Q: The target is an NlpC/P60 domain-containing protein: MLRKTIILLLFFAITACGPGKKRRTYSKTRTVTVEGSNTDTSPKPKSKKEGRKNAKANRIISTALTYSGTRYKYGGTTKKGMDCSGLVYVSLKENDIMFPRTSYQMALEGEKIQIARVEKGDLLFFKTSKTGKRINHVGLVVDVKGNDIKFIHATTSRGVLVSSLREGYWNSAFVKAMRIL

The starting antibody Fv, numbered sequentially along each chain, is: VH: DVQLQESGPSLVKPSQTLSLTCSVTGDSVIPGAWSWIRKFPGNRLEYMGYVGDDDDRHYNPSLKSRISITRDTSKNQYYLDLNSVTTEDTATYYCANGGLKYWGQGTLVTVSA VL: DIVLTQSPATLSVTPGNSVSLSCRASQSIDEFLHWYQQKSHESPRLLIKYASTRLSGIPSRFRGRGRGTRFRLSINSVETEDFGMYFCQQGLTENYTFGGGTKLEIK

Modelled complex:
Amino acid sequence: MLRKTIILLLFFAITACGPGKKRRTYSKTRTVTVEGSNTDTSPKPKSKKEGRKNAKANRIISTALTYSGTRYKYGGTTKKGMDCSGLVYVSLKENDIMFPRTSYQMALEGEKIQIARVEKGDLLFFKTSKTGKRINHVGLVVDVKGNDIKFIHATTSRGVLVSSLREGYWNSAFVKAMRIL
Amino acid sequence: DVQLQESGPSLVKPSQTLSLTCSVTGDSVIPGAWSWIRKFPGNRLEYMGYVGDDDDRHYNPSLKSRISITRDTSKNQYYLDLNSVTTEDTATYYCANGGLKYWGQGTLVTVSA
Amino acid sequence: DIVLTQSPATLSVTPGNSVSLSCRASQSIDEFLHWYQQKSHESPRLLIKYASTRLSGIPSRFRGRGRGTRFRLSINSVETEDFGMYFCQQGLTENYTFGGGTKLEIK
């Protein structure tokens, strides 16, 4: 079955997952509620390796959050303007991780993660173009509480902000999650 | 770890379709995209293209009218079809993940009358 | 297509000595250059991504550098297991291309 995201590029993102948008179309992939997942409420790491991994994810997320409110600019990677993959690219690069510059190349990297297993630091990929067949948008997961997955991304209408995957627009545009850390 | 294994005929006649299967096994890593690469006699490597598990795909323009890369995720198998082969398509064919980190062992395909 | 030219085609070296392999791109590819090793009867092995980032498990004697159009792979104190083919690959565009390879062989 086709999992199509139907949307005018960023004019469609008129709401860009604004807080007022509550409607969502669920993905055919596992979008089920994750019971008992609350890695965000307390000290999480059980091992030194897992603790180091969480610390790296937190630094990358912290870097990305410093760009909140940055206006959209095609090809941009600075506080003067960013695009969606530019935000992810620079957040990783400032933490000594090189990564592809375009969202569709980014989607080639790492391990695919089922939606129920998404964690902070994972990347979410989207198709926001009605006529395009390829991934053209990416966001960085900053928080997971139950079934509410929040991600930071750059949008043309609102710049860099945190959105929820529960928002109908982003839920219907969602393609896959990838773990790169 | 991910294990990749190519399978298919080792000999194909000119003008036929070369069809290969990449079988993926392993207990933890699921790549989000699958690539095909070939190595010609003389050690020249050519990237052929990829398919994502969301059907996103890219084909090398030099092959675009002849190549099809498809998948059956229920079987963890990924396929290469190359139509209308000639002796110039004789090569060792590899499957790999999208990031070209995990490679199969390769399979030599000879195109000969 | 972005053409990668590797030189030399063959590099003969005595184990223990150091070598440097060259890869030149026909246009700037920024840092999007990757290095592979392929020994006889084996699949390519990714050594270095993004010009200089070694993958886990790759010995520190392998070092990559470069940006733009000129890239080098250095191997300090070559060991006998290092002999084989070395390829560079550009990852700037999704139509990846490879260099013609450098054969590293025992002198």

A: The structures and outcomes here are all computed predictions, with no binding measured.

Q: Would you keep the VH P31L/VL K49R variant or drop it?

A: Drop it; predicted binding suffers badly. VH P31 in CDR-H1 only grazes target G110, while framework residue VL K49 forms a salt bridge with target E109. Arginine keeps that charge, but the variant has no reliable pose, so the cause is unclear.

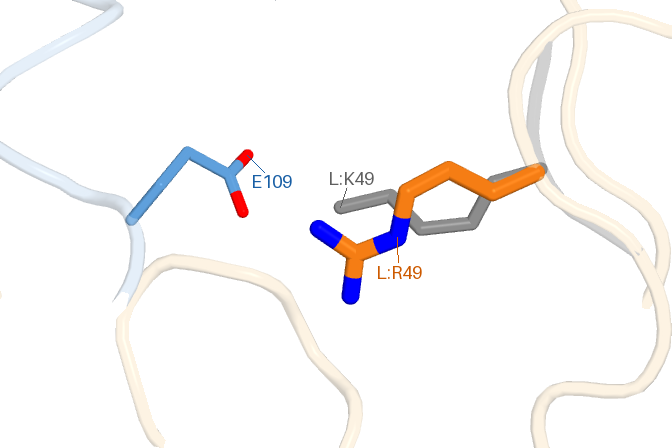
VL K49R near target E109, overlaid on the baseline pose, with old side chains gray, new ones orange and target residues blue. The close-ups each come from a single predicted structure, whose polar contacts are dashed; only those that persist from model to model count as bonds in the text.

Q: Does VH G99S/VL L92K improve complementarity at the interface?

A: Yes, predicted binding improves, and this becomes the baseline. In CDR-H3, VH G99 makes a backbone hydrogen bond with target L108, whereas serine only brushes L108 and E109. VL 92 in CDR-L3 skims target Q105 before and after. These contacts don't explain the gain.

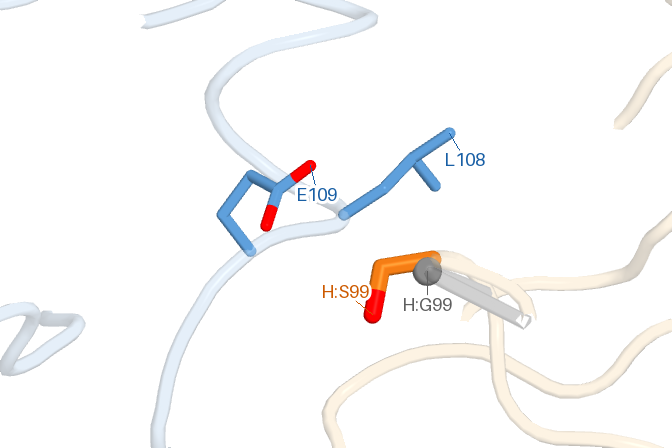
VH G99S near target L108 and E109, with the earlier binder overlaid on the variant's pose.

Q: Is VH S28A/VL F32Y worth synthesizing if my goal is tighter binding?

A: Yes, it is predicted to bind better and becomes the baseline. VL F32 in CDR-L1 lies loosely beside a target loop. Tyrosine packs against its M98 and P100 and hydrogen-bonds to the F99 backbone, plausibly through the added hydroxyl. VH A28 loses serine's faint contact with target E111. The pose also shifts: VH S99 gains a backbone bond to target L108 and packs against E109, while VH D54 leaves target V175. Neither replacement can take sole credit.

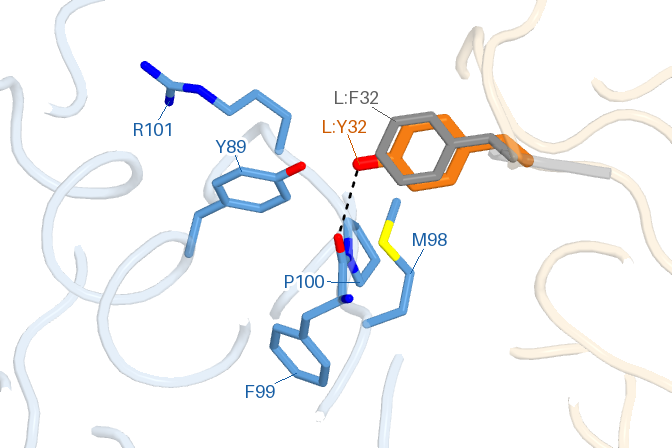
VL F32Y with target Y89, M98, F99, P100 and R101.

Q: Would you keep or drop VH I30K/P31I?

A: Drop it; predicted binding falls sharply. In the baseline's CDR-H1, VH I30 makes a backbone hydrogen bond with target K112, which VH P31 just touches. The variant finds no dependable pose, leaving no contacts to explain the loss.

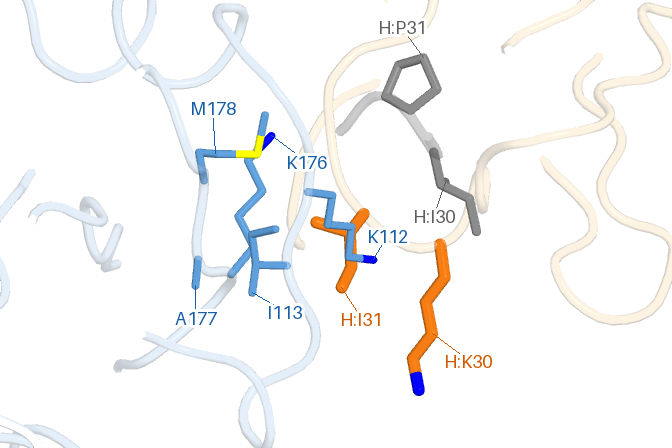
VH I30K/P31I overlaid on the baseline pose, near target K112, K176 and M178.

Q: Does VH G32F/D55S make for a better fit?

A: No, modelled binding worsens greatly. The backbone of VH G32 hydrogen-bonds to K176 on a target strand. Phenylalanine instead packs against target L108, G110 and M178, and serine gives up VH D55's light contacts with target K127 and K133. The bridge from VH D54 to target K127 and the bond from VH S99 to target L108 disappear too. The ring may hold the loop out of position.

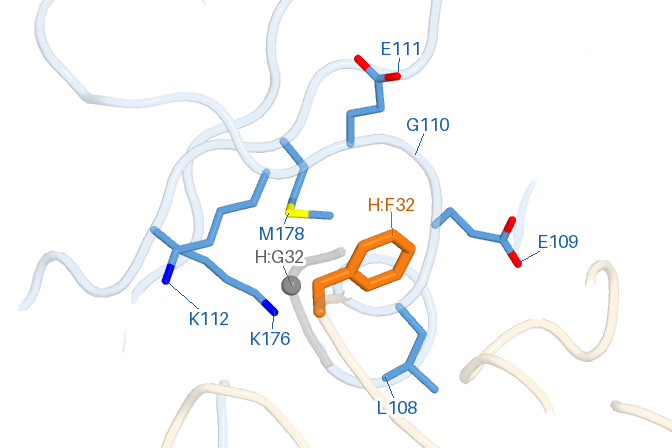
VH G32F among target L108, G110, K176 and M178.

Q: Is VH Y50E/VL K92F worth making?

A: No, it is expected to bind far worse, and no credible pose emerges. VH Y50 in CDR-H2 rests against target L108 and hydrogen-bonds to R134, while VL K92 only grazes target Q105. Glutamate could pair with arginine, but probably cannot replace a ring against leucine. The phenylalanine may also contribute.

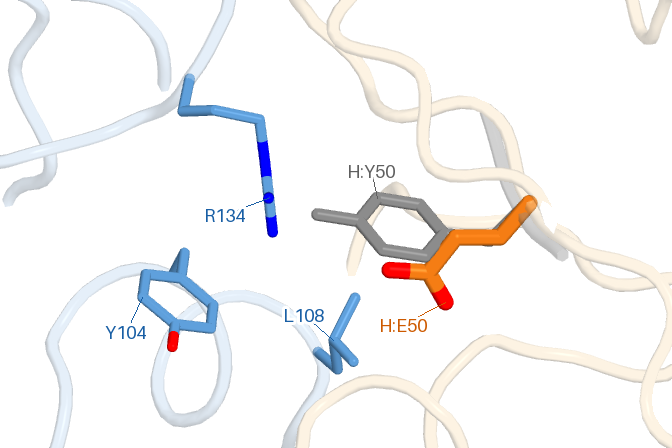
VH Y50E overlaid on the baseline pose, near target Y104, L108 and R134.

Q: Keep or drop VL G91F/E94D?

A: Drop it; predicted binding suffers. In CDR-L3, VL 91 keeps its backbone bond to target Q105, and the shorter aspartate still packs against target Y104 and bridges to R134. The losses lie elsewhere: VH D56 loses its R134 bridge, although VH H58 now packs there, and VH S99 loses its hold on target L108 and E109. The replacements may disturb how VH sits.

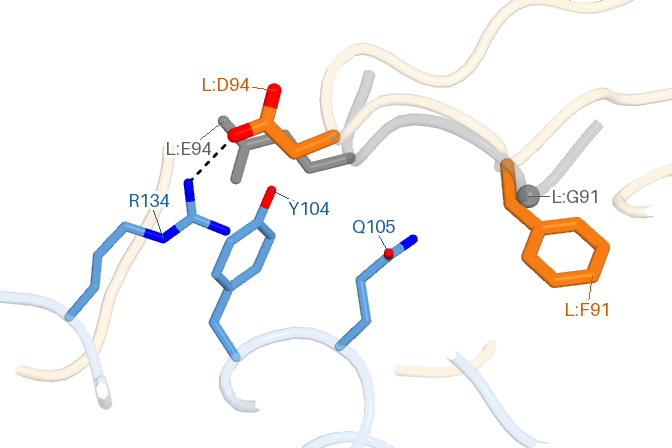
VL G91F/E94D with target Y104, Q105 and R134.

Q: Does VH V29E/P31I improve complementarity?

A: Yes, computed binding improves, making this the baseline. VH V29 packs against target E111, whereas glutamate lies lightly by K112 and Q114. VH 31 still only brushes target K112. The benefit may be indirect, since VH I30 now packs against target E111 and VH D54 returns to V175. P31I also appeared in the unfavorable I30K pair, so its context seems to matter.

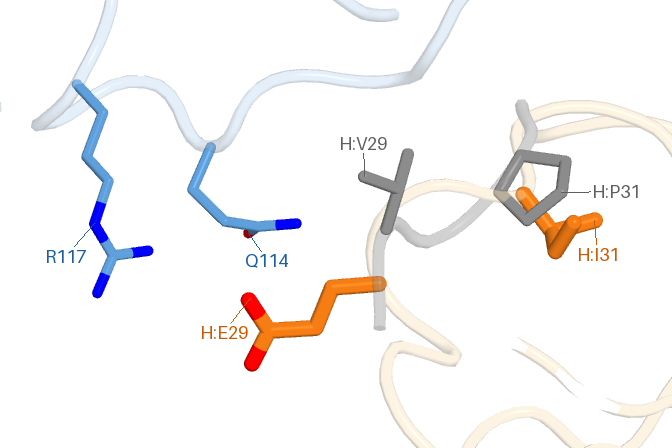
VH V29E/P31I near target Q114 and R117, with the earlier binder overlaid on the variant's pose.

Q: Would VH G32N/G98R be worth synthesizing?

A: No, it is predicted to bind much worse. Asparagine trades VH G32's bond to target K176 for one to the A107 backbone. VH G98 in CDR-H3 only skims target L108; arginine packs there and hydrogen-bonds to Y104. VL Y50 gains a bond to target E109, but VH Y50 loses its bond to R134 and VH D54 its bridge to K127. Together with G32F, this suggests VH 32 has little room for a side chain, though neither replacement appears alone.

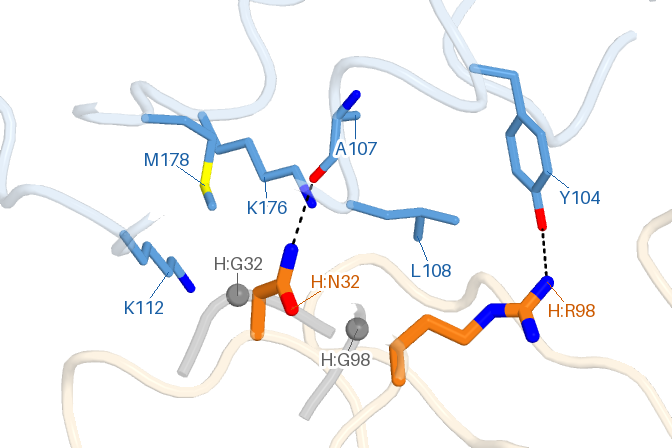
VH G32N/G98R with target Y104, A107, L108 and K176.

Q: Would you keep VH E29L/D54P or drop it?

A: Drop it; predicted binding suffers heavily, and the pose becomes uncertain. VH E29 has only light contacts with target K112 and Q114. VH D54 in CDR-H2 packs against target K127 and V175 and holds K127 by a salt bridge and a backbone hydrogen bond. Proline's constrained backbone may distort this loop, though leucine could share the blame.

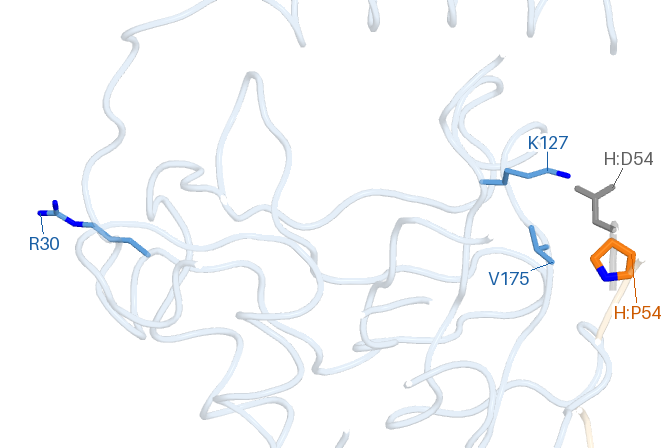
VH D54P with target R30, K127 and V175.

Q: Does VH D54V/Y102L improve the fit?

A: No, predicted binding is about unchanged, so the baseline stays. Valine keeps the packing against target K127 and V175 without the polar bonds. Leucine in CDR-H3 loses VH Y102's hydrogen bond to target E111, and VH D56 lets go of target R134 and I135. New links from VH E29 to target Q114 and VH D53 to target K176 may compensate. The charge at VH 54 thus looks dispensable here.

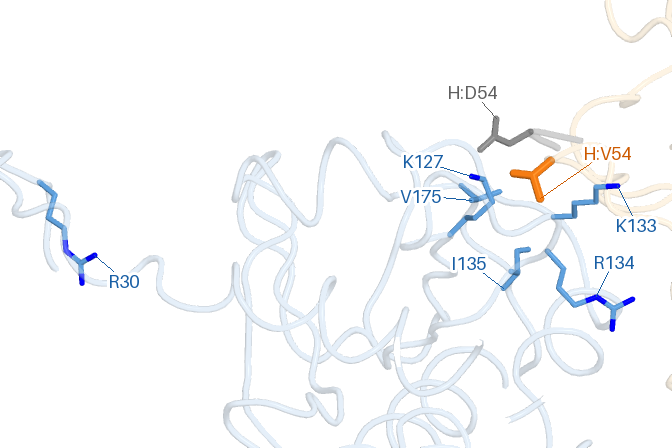
VH D54V with target K127, R134, I135 and V175.

Q: Is VH I30R/VL E31Q worth making for tighter binding?

A: Probably not; predicted binding looks about the same. Arginine swaps isoleucine's packing on target E111 for a salt bridge and keeps the backbone bond to K112. VL 31 in CDR-L1 packs against target M98 with or without its charge. Positive charge at VH 30 seems tolerable, so charge alone is unlikely to explain the I30K pair.

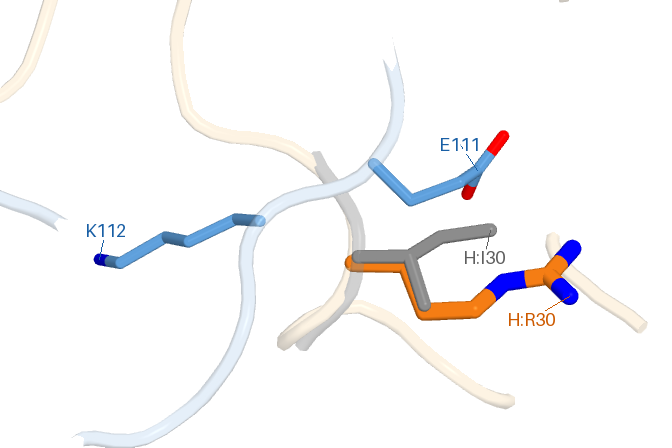
VH I30R with target E111 and K112.

Q: Keep or drop VH E29P/A33V?

A: Drop it; modelled binding suffers. Proline keeps glutamate's faint contacts with target K112 and Q114. VH A33 in CDR-H1 just reaches target L108 and K176, and valine packs against L108. Despite small gains elsewhere, VH G32 loses its bond to target K176 and VH D56 leaves target I135. Added bulk or stiffness may displace CDR-H1.

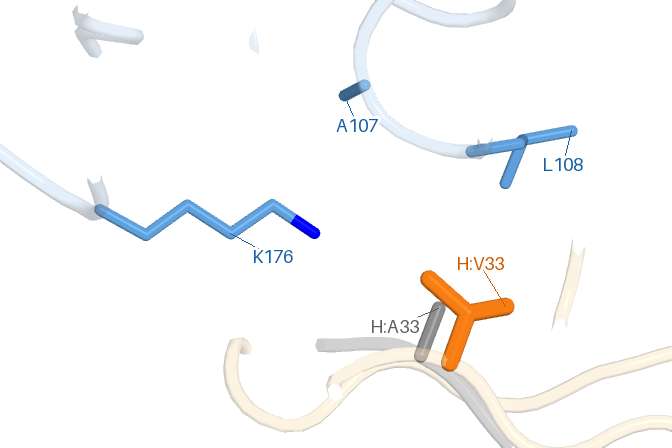
VH A33V with target A107, L108 and K176.

Q: Does VH D53E/VL T93R improve complementarity?

A: No, computed binding hardly moves. In CDR-H2, the longer glutamate keeps the salt bridge to target K112 and adds packing against V175 and K176. VL 93 in CDR-L3 still only brushes target Q105. VL Y96 gains contacts with target Q105 and L108, but VH D54 loses its bridge to K127, perhaps cancelling the gains.

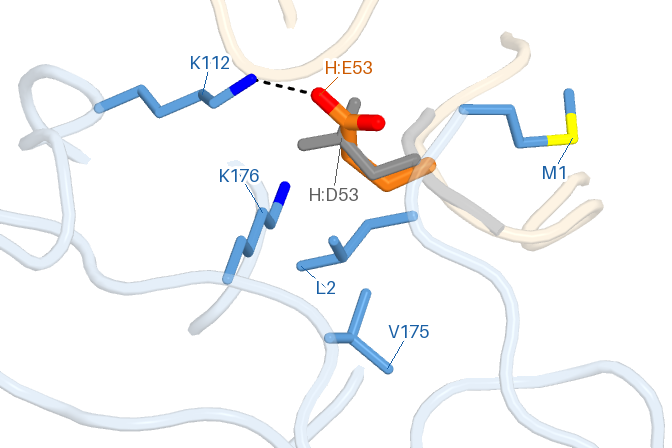
VH D53E with target K112, V175 and K176.

Q: Is VH I31L/A33L worth synthesizing?

A: No, it is expected to bind far worse and has no trustworthy pose. In the baseline, VH I31 grazes target K112, and VH A33 sits lightly by L108 and K176. Crowding at VH 33 would fit the A33V trial, but both variants with leucine at VH 31 also fare badly, so either could be responsible.

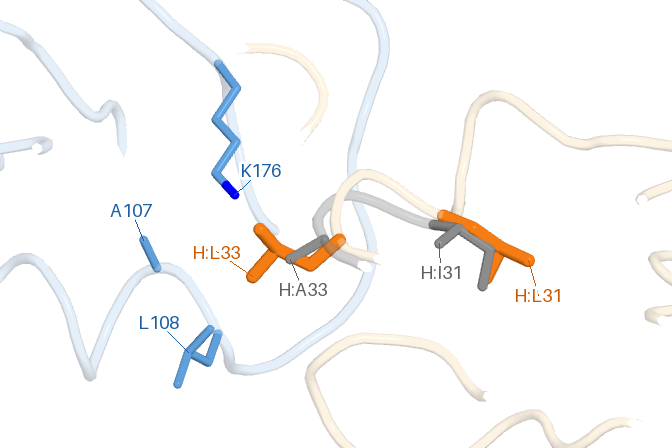
VH I31L/A33L with target A107, L108 and K176.

Q: Which design comes out best overall?

A: The one carrying VH S28A/V29E/P31I/G99S and VL F32Y/L92K. It has a confidently modelled interface and is predicted to bind far better than the start.

Its sequence is: VH: DVQLQESGPSLVKPSQTLSLTCSVTGDAEIIGAWSWIRKFPGNRLEYMGYVGDDDDRHYNPSLKSRISITRDTSKNQYYLDLNSVTTEDTATYYCANGSLKYWGQGTLVTVSA VL: DIVLTQSPATLSVTPGNSVSLSCRASQSIDEYLHWYQQKSHESPRLLIKYASTRLSGIPSRFRGRGRGTRFRLSINSVETEDFGMYFCQQGKTENYTFGGGTKLEIK

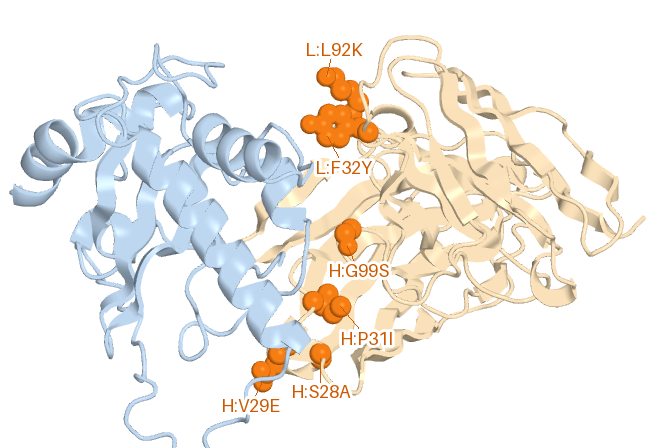
The final complex, with the target pale blue, the binder pale orange and side chains that differ from the start as orange spheres.

Q: What does this target want from a binder?

A: The predictions favor aromatic packing with well-placed hydrogen bonds: tyrosines at VL 32 and VL 50 against the target's M98–P100 loop, and VH Y50 between helical L108 and R134. Backbone bonds join VH 30 to target K112, VH G32 to K176, VH S99 to L108 and VL 91 to Q105.

They also favor matched charges: an acid at VH 53 for target K112, VH D56 and VL E94 for R134, and VL K49 for E109. VH 54 can meet target K127 and V175 with aspartate or valine, and VH 30 can meet E111 with isoleucine or arginine.

They disfavor enlarging VH G32 or A33, and are discouraging for leucine at VH 31, glutamate at VH 50 and proline at VH 54, though each comes from paired replacements. Extra local contact does not appear to pay when it costs the backbone bonds that seat the loops.